Student: The target is a Bet v I/Major latex protein domain-containing protein from Cucurbitaceae.

Target sequence: MGVFTYENEVTSVVPPAKLFKAFILDADNLYSKIIPSHPQTEIVEGNGGPGTIKKITFSHGGELKTIAHRLDVVDEASLTYKYTVLEGDLISETIDQIVKEIKVTEGPDGGSILKSTSVYHTKGDNQLDEGKLKIGEEKGLALLKAAEAYLLANPAEYN

Starting minibinder: MTIKEAIEKVKELGTLEEKSAFMVKYFRENPDVSSKDSFELFRVYAVEVFGPNNEGLDDFLEEN

Co-folded model of the target and the binder:
Amino acid sequence: MGVFTYENEVTSVVPPAKLFKAFILDADNLYSKIIPSHPQTEIVEGNGGPGTIKKITFSHGGELKTIAHRLDVVDEASLTYKYTVLEGDLISETIDQIVKEIKVTEGPDGGSILKSTSVYHTKGDNQLDEGKLKIGEEKGLALLKAAEAYLLANPAEYN
Amino acid sequence: MTIKEAIEKVKELGTLEEKSAFMVKYFRENPDVSSKDSFELFRVYAVEVFGPNNEGLDDFLEEN
């Protein structure tokens, strides 16, 4: 029964409100413009605000995988987005709960700082695979930079 | 730099950080790239970063 907290910060040249709107609030649509086999998202409960449950379905190695998120905070005024992972390969015999928080603040020269906080609640003496977590972090950064490049190429969107 | 040259550059760069930085730089410097060319460059980038079957995206989604 462990609680493990990970924090990460990345910067972007995209202004905070635009980055939050595009990369956080409209992520599902944005991914369809960047990734050929983009994930499919379905709202199964709620309207996009707190309490909303999303199912995200994607193909990996020919297998269809599904994760589910419950949105806990969706606050455009404070640019804060928080969710709990309800289903997924990690929510199993190893991990009880994963809670993620994303907050966007003003960065240098009108850009943004995106801070991610992840809290893992493990079952028993199970340990997290830090190597796998690092790989996911690197892919998350790559996705953010792809979104940034897209927004620079399409400056009229998400204003 | 032509779109063909940009595609080759994305493939040549060795790290995710280098590829990502190149994408940002390219679109900042080339605001008039057609939608067709932009989509092709993003398709190549996605394959390089996430693999042809999105293996790398699964790693991100599972951790996020």

Tutor: All the structures and binding outcomes here are computed predictions, and none has been measured.

Student: In binder helix 3, F42 lies against the target's I34, A146, A149 and Y150. How's binding affected by F42I?

Tutor: Positively, and by a large predicted margin. Isoleucine keeps the target's I34 and Y150, while binder helix 2 gains contacts, including M23 with target A149. The smaller hydrophobic side chain may let the neighbouring helix settle closer. This mutant becomes the baseline, on which further mutations are made.

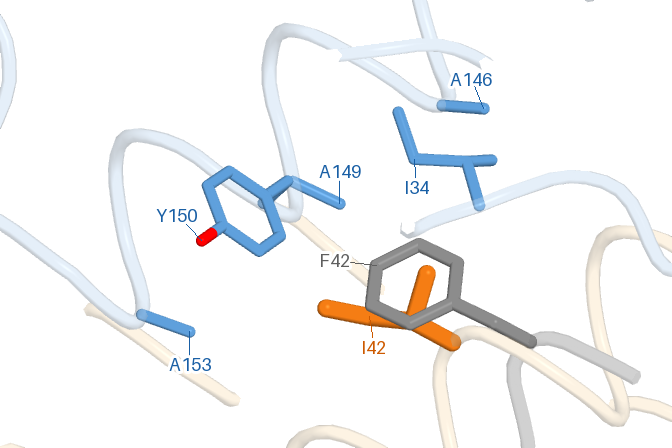
F42I beside target I34, A146, A149 and Y150, with the old side chain gray, the new one orange and target residues blue. Here and below, any dashes link polar atoms that lie close in one sampled model; a bond that most other predictions lack is treated as absent in the text.

Student: Binder loop residue N54 touches target I35 and hydrogen-bonds to the backbone of S37, while D58, in binder helix 4, meets target F58 and H60. Is the N54S, D58E mutant worth pursuing?

Tutor: Not for binding, which is predicted to be about unchanged. Serine still touches target S37 but loses I35 and the hydrogen bond, while glutamate adds target S59. The effects could be small or could cancel. The baseline stays.

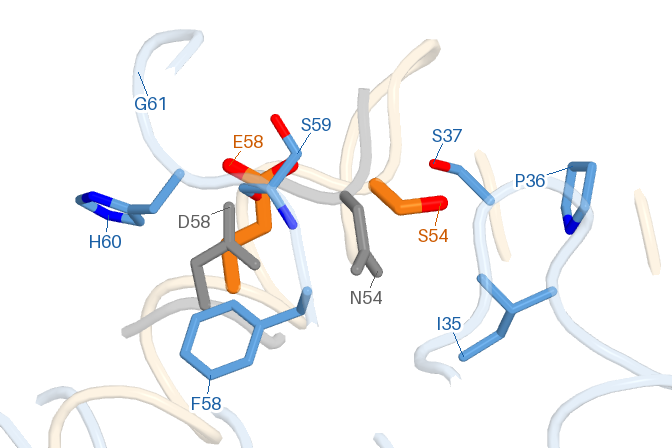
N54S and D58E with target I35, S37, F58, S59 and H60.

Student: F60, in binder helix 4, rests on target K139, G140 and L143. Is F60T tolerated without loss of affinity?

Tutor: No, predicted affinity falls sharply. Threonine still reaches target K139 and L143, but not G140. Glycine leaves a hollow on a helix surface, which a phenyl ring probably fills much better than a short, polar side chain. The binder keeps F60.

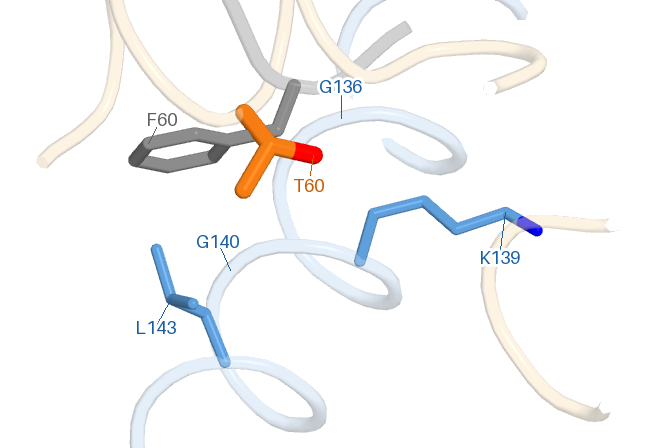
F60T with target G136, K139, G140 and L143.

Student: Binder F22, in helix 2, has no steady target contact. In helix 3, S38 grazes target A153 and V49 touches target A142, while D58 meets target F58 and H60. Rate F22L, S38E, V49K and D58I together as positive, negative or null for affinity.

Tutor: Negative, most likely, with a large predicted loss, so all are dropped. The mutant can't be placed reliably on the target, leaving no new contacts to interpret. Lysine may be a poor fit beside the target's small, nonpolar A142, but any of the four mutations could be responsible.

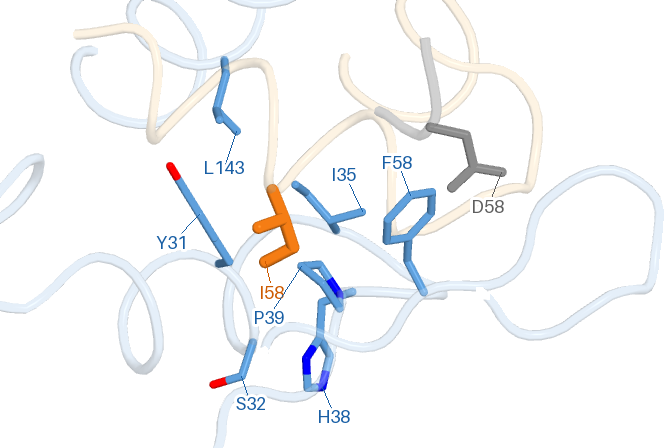
D58I, with the mutant laid onto the earlier design's pose, near target Y31, I35, P39 and F58.

Student: F39, in binder helix 3, only brushes target K33, and D58 still meets target F58 and H60. Characterise the effect of F39N with D58A.

Tutor: Favourable: modelled binding improves, and both join the baseline. Asparagine has no steady partner, alanine keeps the aspartate's contacts, and binder E55 gains a hydrogen bond to the backbone of target G61. Shedding an underused ring or a charge beside target F58 might help, though the two effects can't be separated.

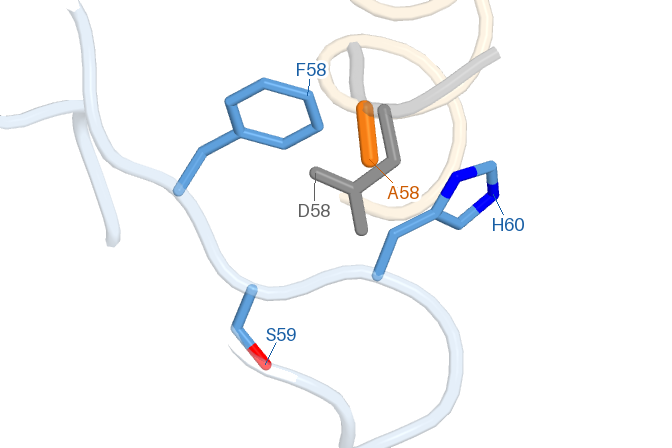
D58A with target F58, S59 and H60.

Student: R28, in binder helix 2, touches target V13, and Y45, in helix 3, lies on target K145 and A146. How's binding affected by R28I with Y45W?

Tutor: Negatively, in the prediction, so neither is kept. Isoleucine makes no steady contact. Tryptophan adds target A142, but binder V49 loses that same partner. The bigger ring may crowd its neighbour, or arginine's long reach may be missed.

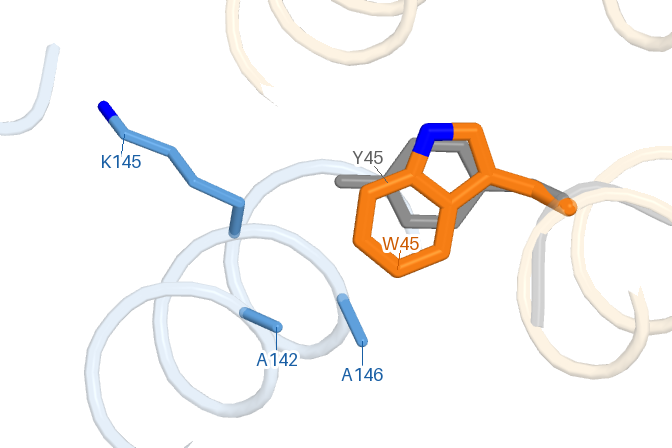
Y45W with target A142, K145 and A146.

Student: In binder helix 4, E55 hydrogen-bonds to target H60 and the backbone of G61, while G56 grazes target K139. Is the E55N, G56Y mutant worth pursuing?

Tutor: No, it's expected to bind worse. Tyrosine lies against target K139 and A142 and bonds to the backbone of E138, but asparagine gives up the glutamate's hydrogen bonds. Binder D59 trades target I135 for a salt bridge with K139, and binder E63 loses its backbone bond to target K100. Perhaps the helix shifts at a net cost. The baseline stands.

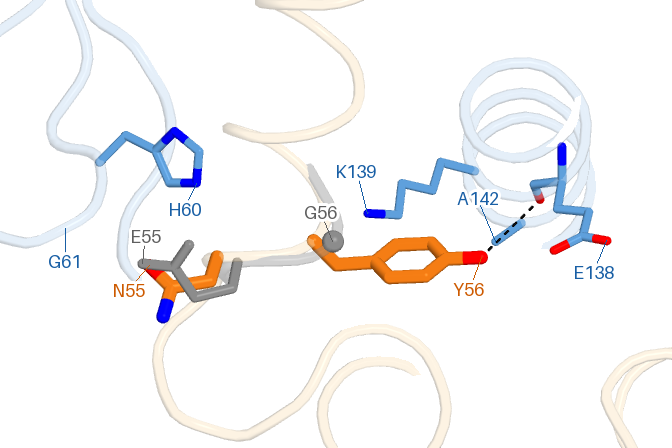
E55N and G56Y with target H60, G61, E138, K139 and A142.

Student: F27, in binder helix 2, covers target A149, L152 and A153. E63, in helix 4, touches target K132 and G136, and its backbone bonds to K100. Are F27I and E63F tolerated together?

Tutor: Yes, and predicted affinity even improves, so both are carried forward. Isoleucine keeps the same partners. The new phenylalanine nestles among target L90, Y120, K132 and L133, its backbone bonding to K100 and Y120. That largely hydrophobic pocket plausibly suits a ring better than a carboxylate, although neither mutation is tested alone.

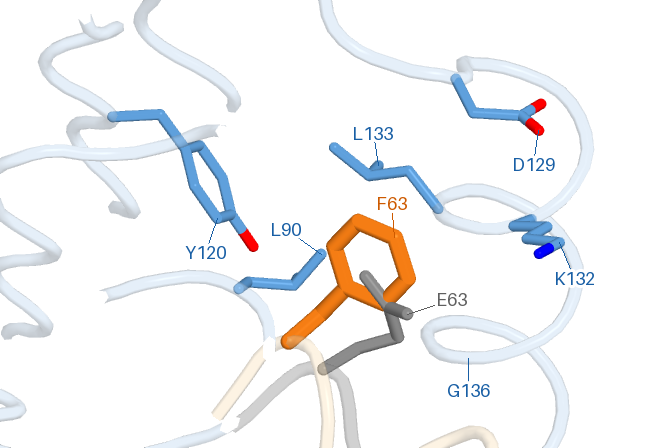
E63F with target L90, Y120, K132 and L133.

Student: Binder I42 now touches target I34, A146, A149 and Y150. How would you rate the reversion I42F for affinity?

Tutor: Negative, most likely, and the computed drop is large. Phenylalanine holds only target A149 and Y150, and nearby binder residues I27, S35 and N39 lose contacts. As in the earlier comparison, the ring seems too bulky for the surfaces to close together. I42 stays.

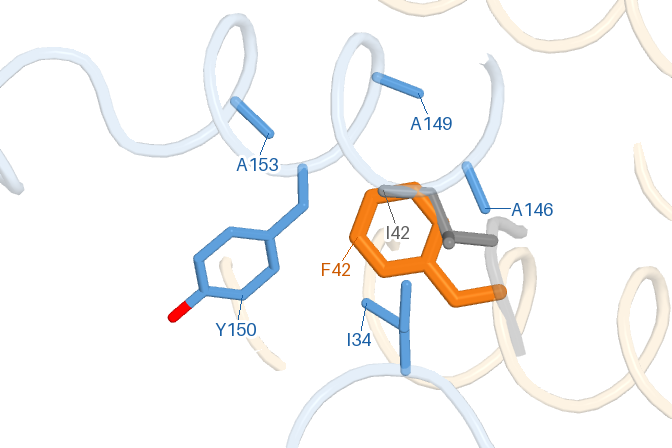
I42F with target I34, A146, A149 and Y150.

Student: In binder helix 3, S35 hydrogen-bonds to the backbone of target A153, and V47 just reaches target P36. Characterise the effect of S35F with V47L.

Tutor: Neutral: predicted binding is essentially unaltered, and neither is adopted. Phenylalanine trades the hydrogen bond for contact with target A153 and P155, and leucine sits more fully on P36. Binder F50 gains target I35 but loses K139 and A142, so gains and losses may balance.

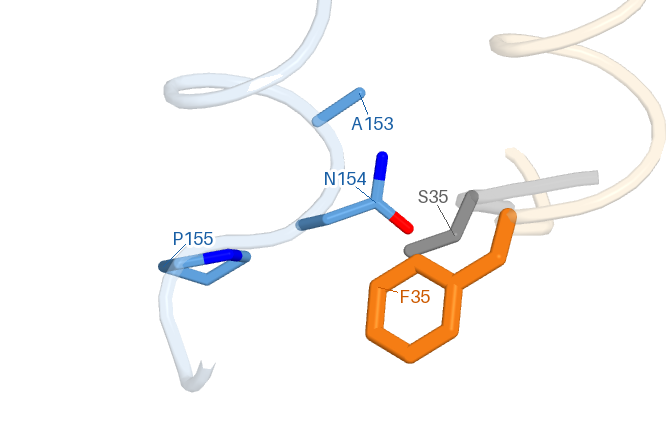
S35F with target A153, N154 and P155.

Student: L16, in binder helix 2, touches target E138 and A142. Binder Y45 lies on target A142 and A146, bonding to the former's backbone. Binder loop residue N53 skims target S59, and E62, in helix 4, skims target H60 and L90. How's binding affected by L16D, Y45F, N53D and E62Y?

Tutor: Positively, by prediction, and all four enter the baseline. Binder D16 forms a salt bridge with target K139, and F45 covers target A142 and A146 without the hydrogen bond. Binder D53 remains peripheral, while Y62 meets target D89, L90 and K132. The new charge pair is a plausible contributor, but this mutant can't assign the credit.

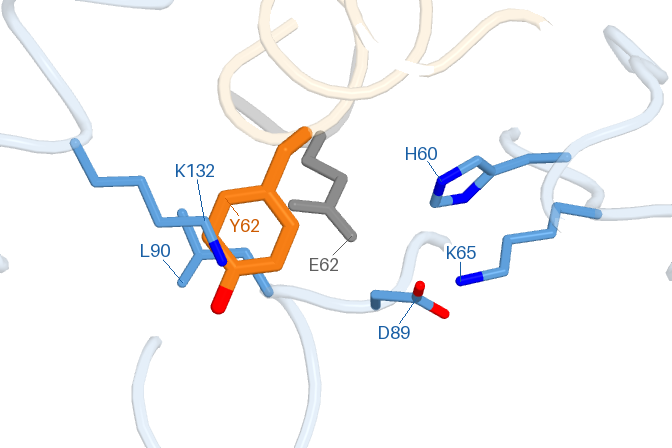
E62Y with target H60, K65, D89, L90 and K132.

Student: L57, in binder helix 4, rests on target P39. The binder's terminal N64 hydrogen-bonds to target Y83 and, through its backbone, to H69. Is the L57K, N64I mutant worth pursuing?

Tutor: No, it's modelled to bind worse and is set aside. Lysine leaves target P39 and only grazes S37. Isoleucine reaches target Y31 and L143 and makes a backbone bond to Y83, but the H69 bond is gone. Either the lost nonpolar contact or the altered terminal bonding could be the cost.

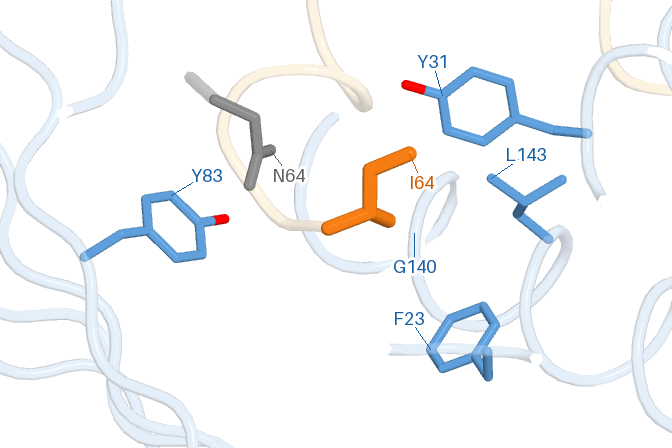
N64I, with the old binder laid onto the new pose, near target F23, Y31, Y83 and L143.

Student: Binder S38 grazes target A153. In helix 4, L61 touches target F58 and I67, Y62 meets target D89, L90 and K132, and F63 fills the pocket by target Y120. Are S38D, L61E, Y62V and F63A tolerated together?

Tutor: No, predicted affinity is lost, so the baseline holds. Aspartate touches target A153, glutamate puts a charge against F58 and I67, and valine loses D89. Alanine keeps the backbone bonds but lies against only target L133 and G136. Poorer hydrophobic packing is a likely cause, with no single mutation isolated.

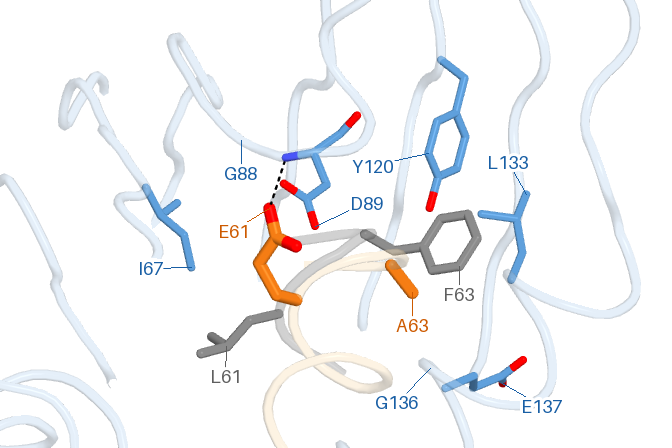
F63A and L61E with target I67, Y120, L133 and G136.

Student: M23, in binder helix 2, sits against target A149. Rate M23D as positive, negative or null.

Tutor: Negative, most likely, with far weaker predicted binding. Aspartate makes no steady target contact. It's probably too short and too polar to replace methionine on this nonpolar patch, so M23 remains.

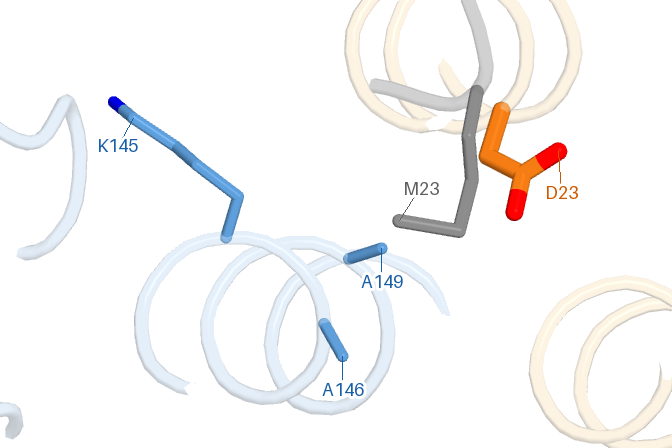
M23D with target K145, A146 and A149.

Student: Binder Y62 lies against target D89, L90 and K132. Characterise the effect of the reversion Y62E.

Tutor: Neutral: computed binding is about the same, though glutamate keeps only target L90. The tyrosine's extra contacts apparently add little, suggesting that the earlier gain owes more to something among L16D, Y45F and N53D. The baseline retains Y62.

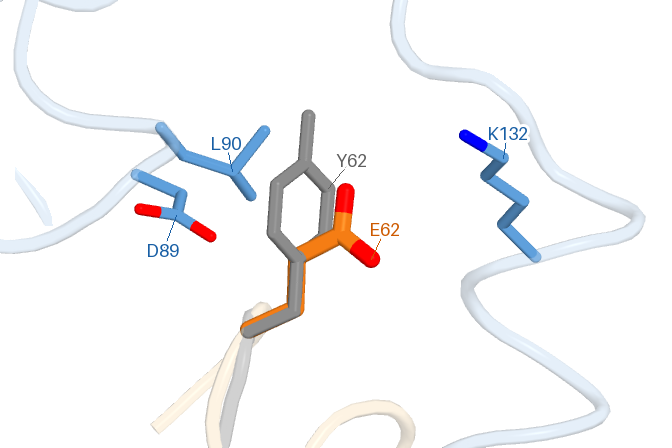
Y62E with target D89, L90 and K132.

Student: Binder L57 rests on target P39. How's binding affected by L57M?

Tutor: It isn't, really, according to the prediction. Methionine keeps target P39 and adds I35. One sizeable hydrophobic side chain seems to serve as well as the other, and leucine stays.

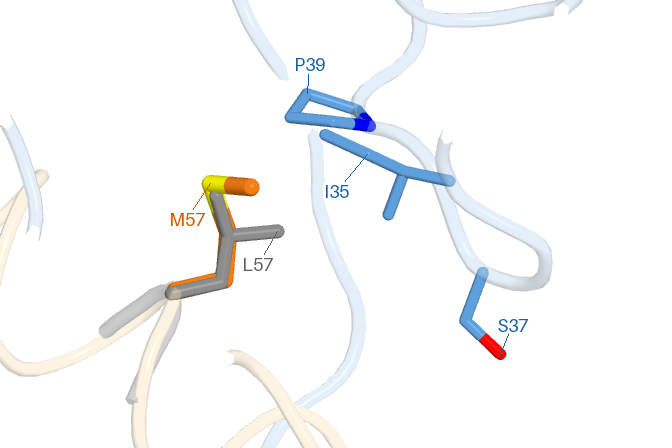
L57M with target I35, S37 and P39.

Student: Starting from that same leucine on target P39, is the L57A mutant worth pursuing?

Tutor: No, it's predicted to bind worse. Alanine loses target P39 and only brushes I35. Together with the methionine and lysine mutants, this suggests that the position needs both reach and nonpolar character. Leucine is kept.

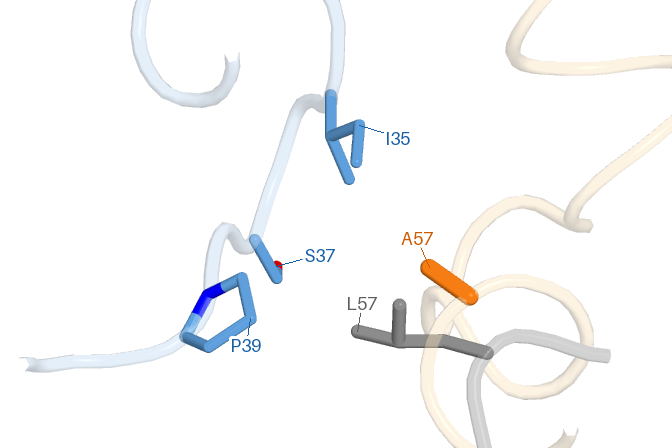
L57A with target I35, S37 and P39.

Student: Which design comes out best overall?

Tutor: The baseline carrying L16D, F27I, F39N, F42I, Y45F, N53D, D58A, E62Y and E63F. It's predicted to bind far better than the start, with a confidently modelled interface.

Its sequence is: MTIKEAIEKVKELGTDEEKSAFMVKYIRENPDVSSKDSNELIRVFAVEVFGPDNEGLADFLYFN

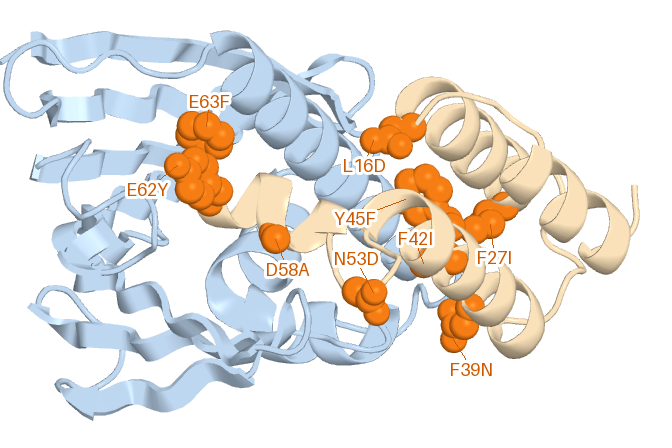
The whole final complex, with the target pale blue, the binder pale orange and side chains that differ from the start as orange spheres.

Student: So what does this target want from a binder?

Tutor: The predictions favour hydrophobic side chains of well-matched size along the target helix spanning K139 to A153 and around nearby I34 and P39. The clearest cases are binder isoleucine at 42 against target I34 and Y150, methionine at 23 on target A149, phenylalanine at 60 over target G140 and L143, and leucine or methionine at 57 on target P39.

Combined mutations give more tentative support to binder F63 in the pocket by target L90, Y120 and L133, binder L61 against target F58 and I67, and binder D16 paired with target K139. The same goes for keeping the hydrogen bonds of binder E55 and N64. Position 62 accepts tyrosine or glutamate.

On the binder, the predictions argue against phenylalanine at 42, aspartate at 23 and small side chains at 57 or 60. They also suggest caution with charges on nonpolar patches, and with extra bulk that gains contacts at a neighbour's expense.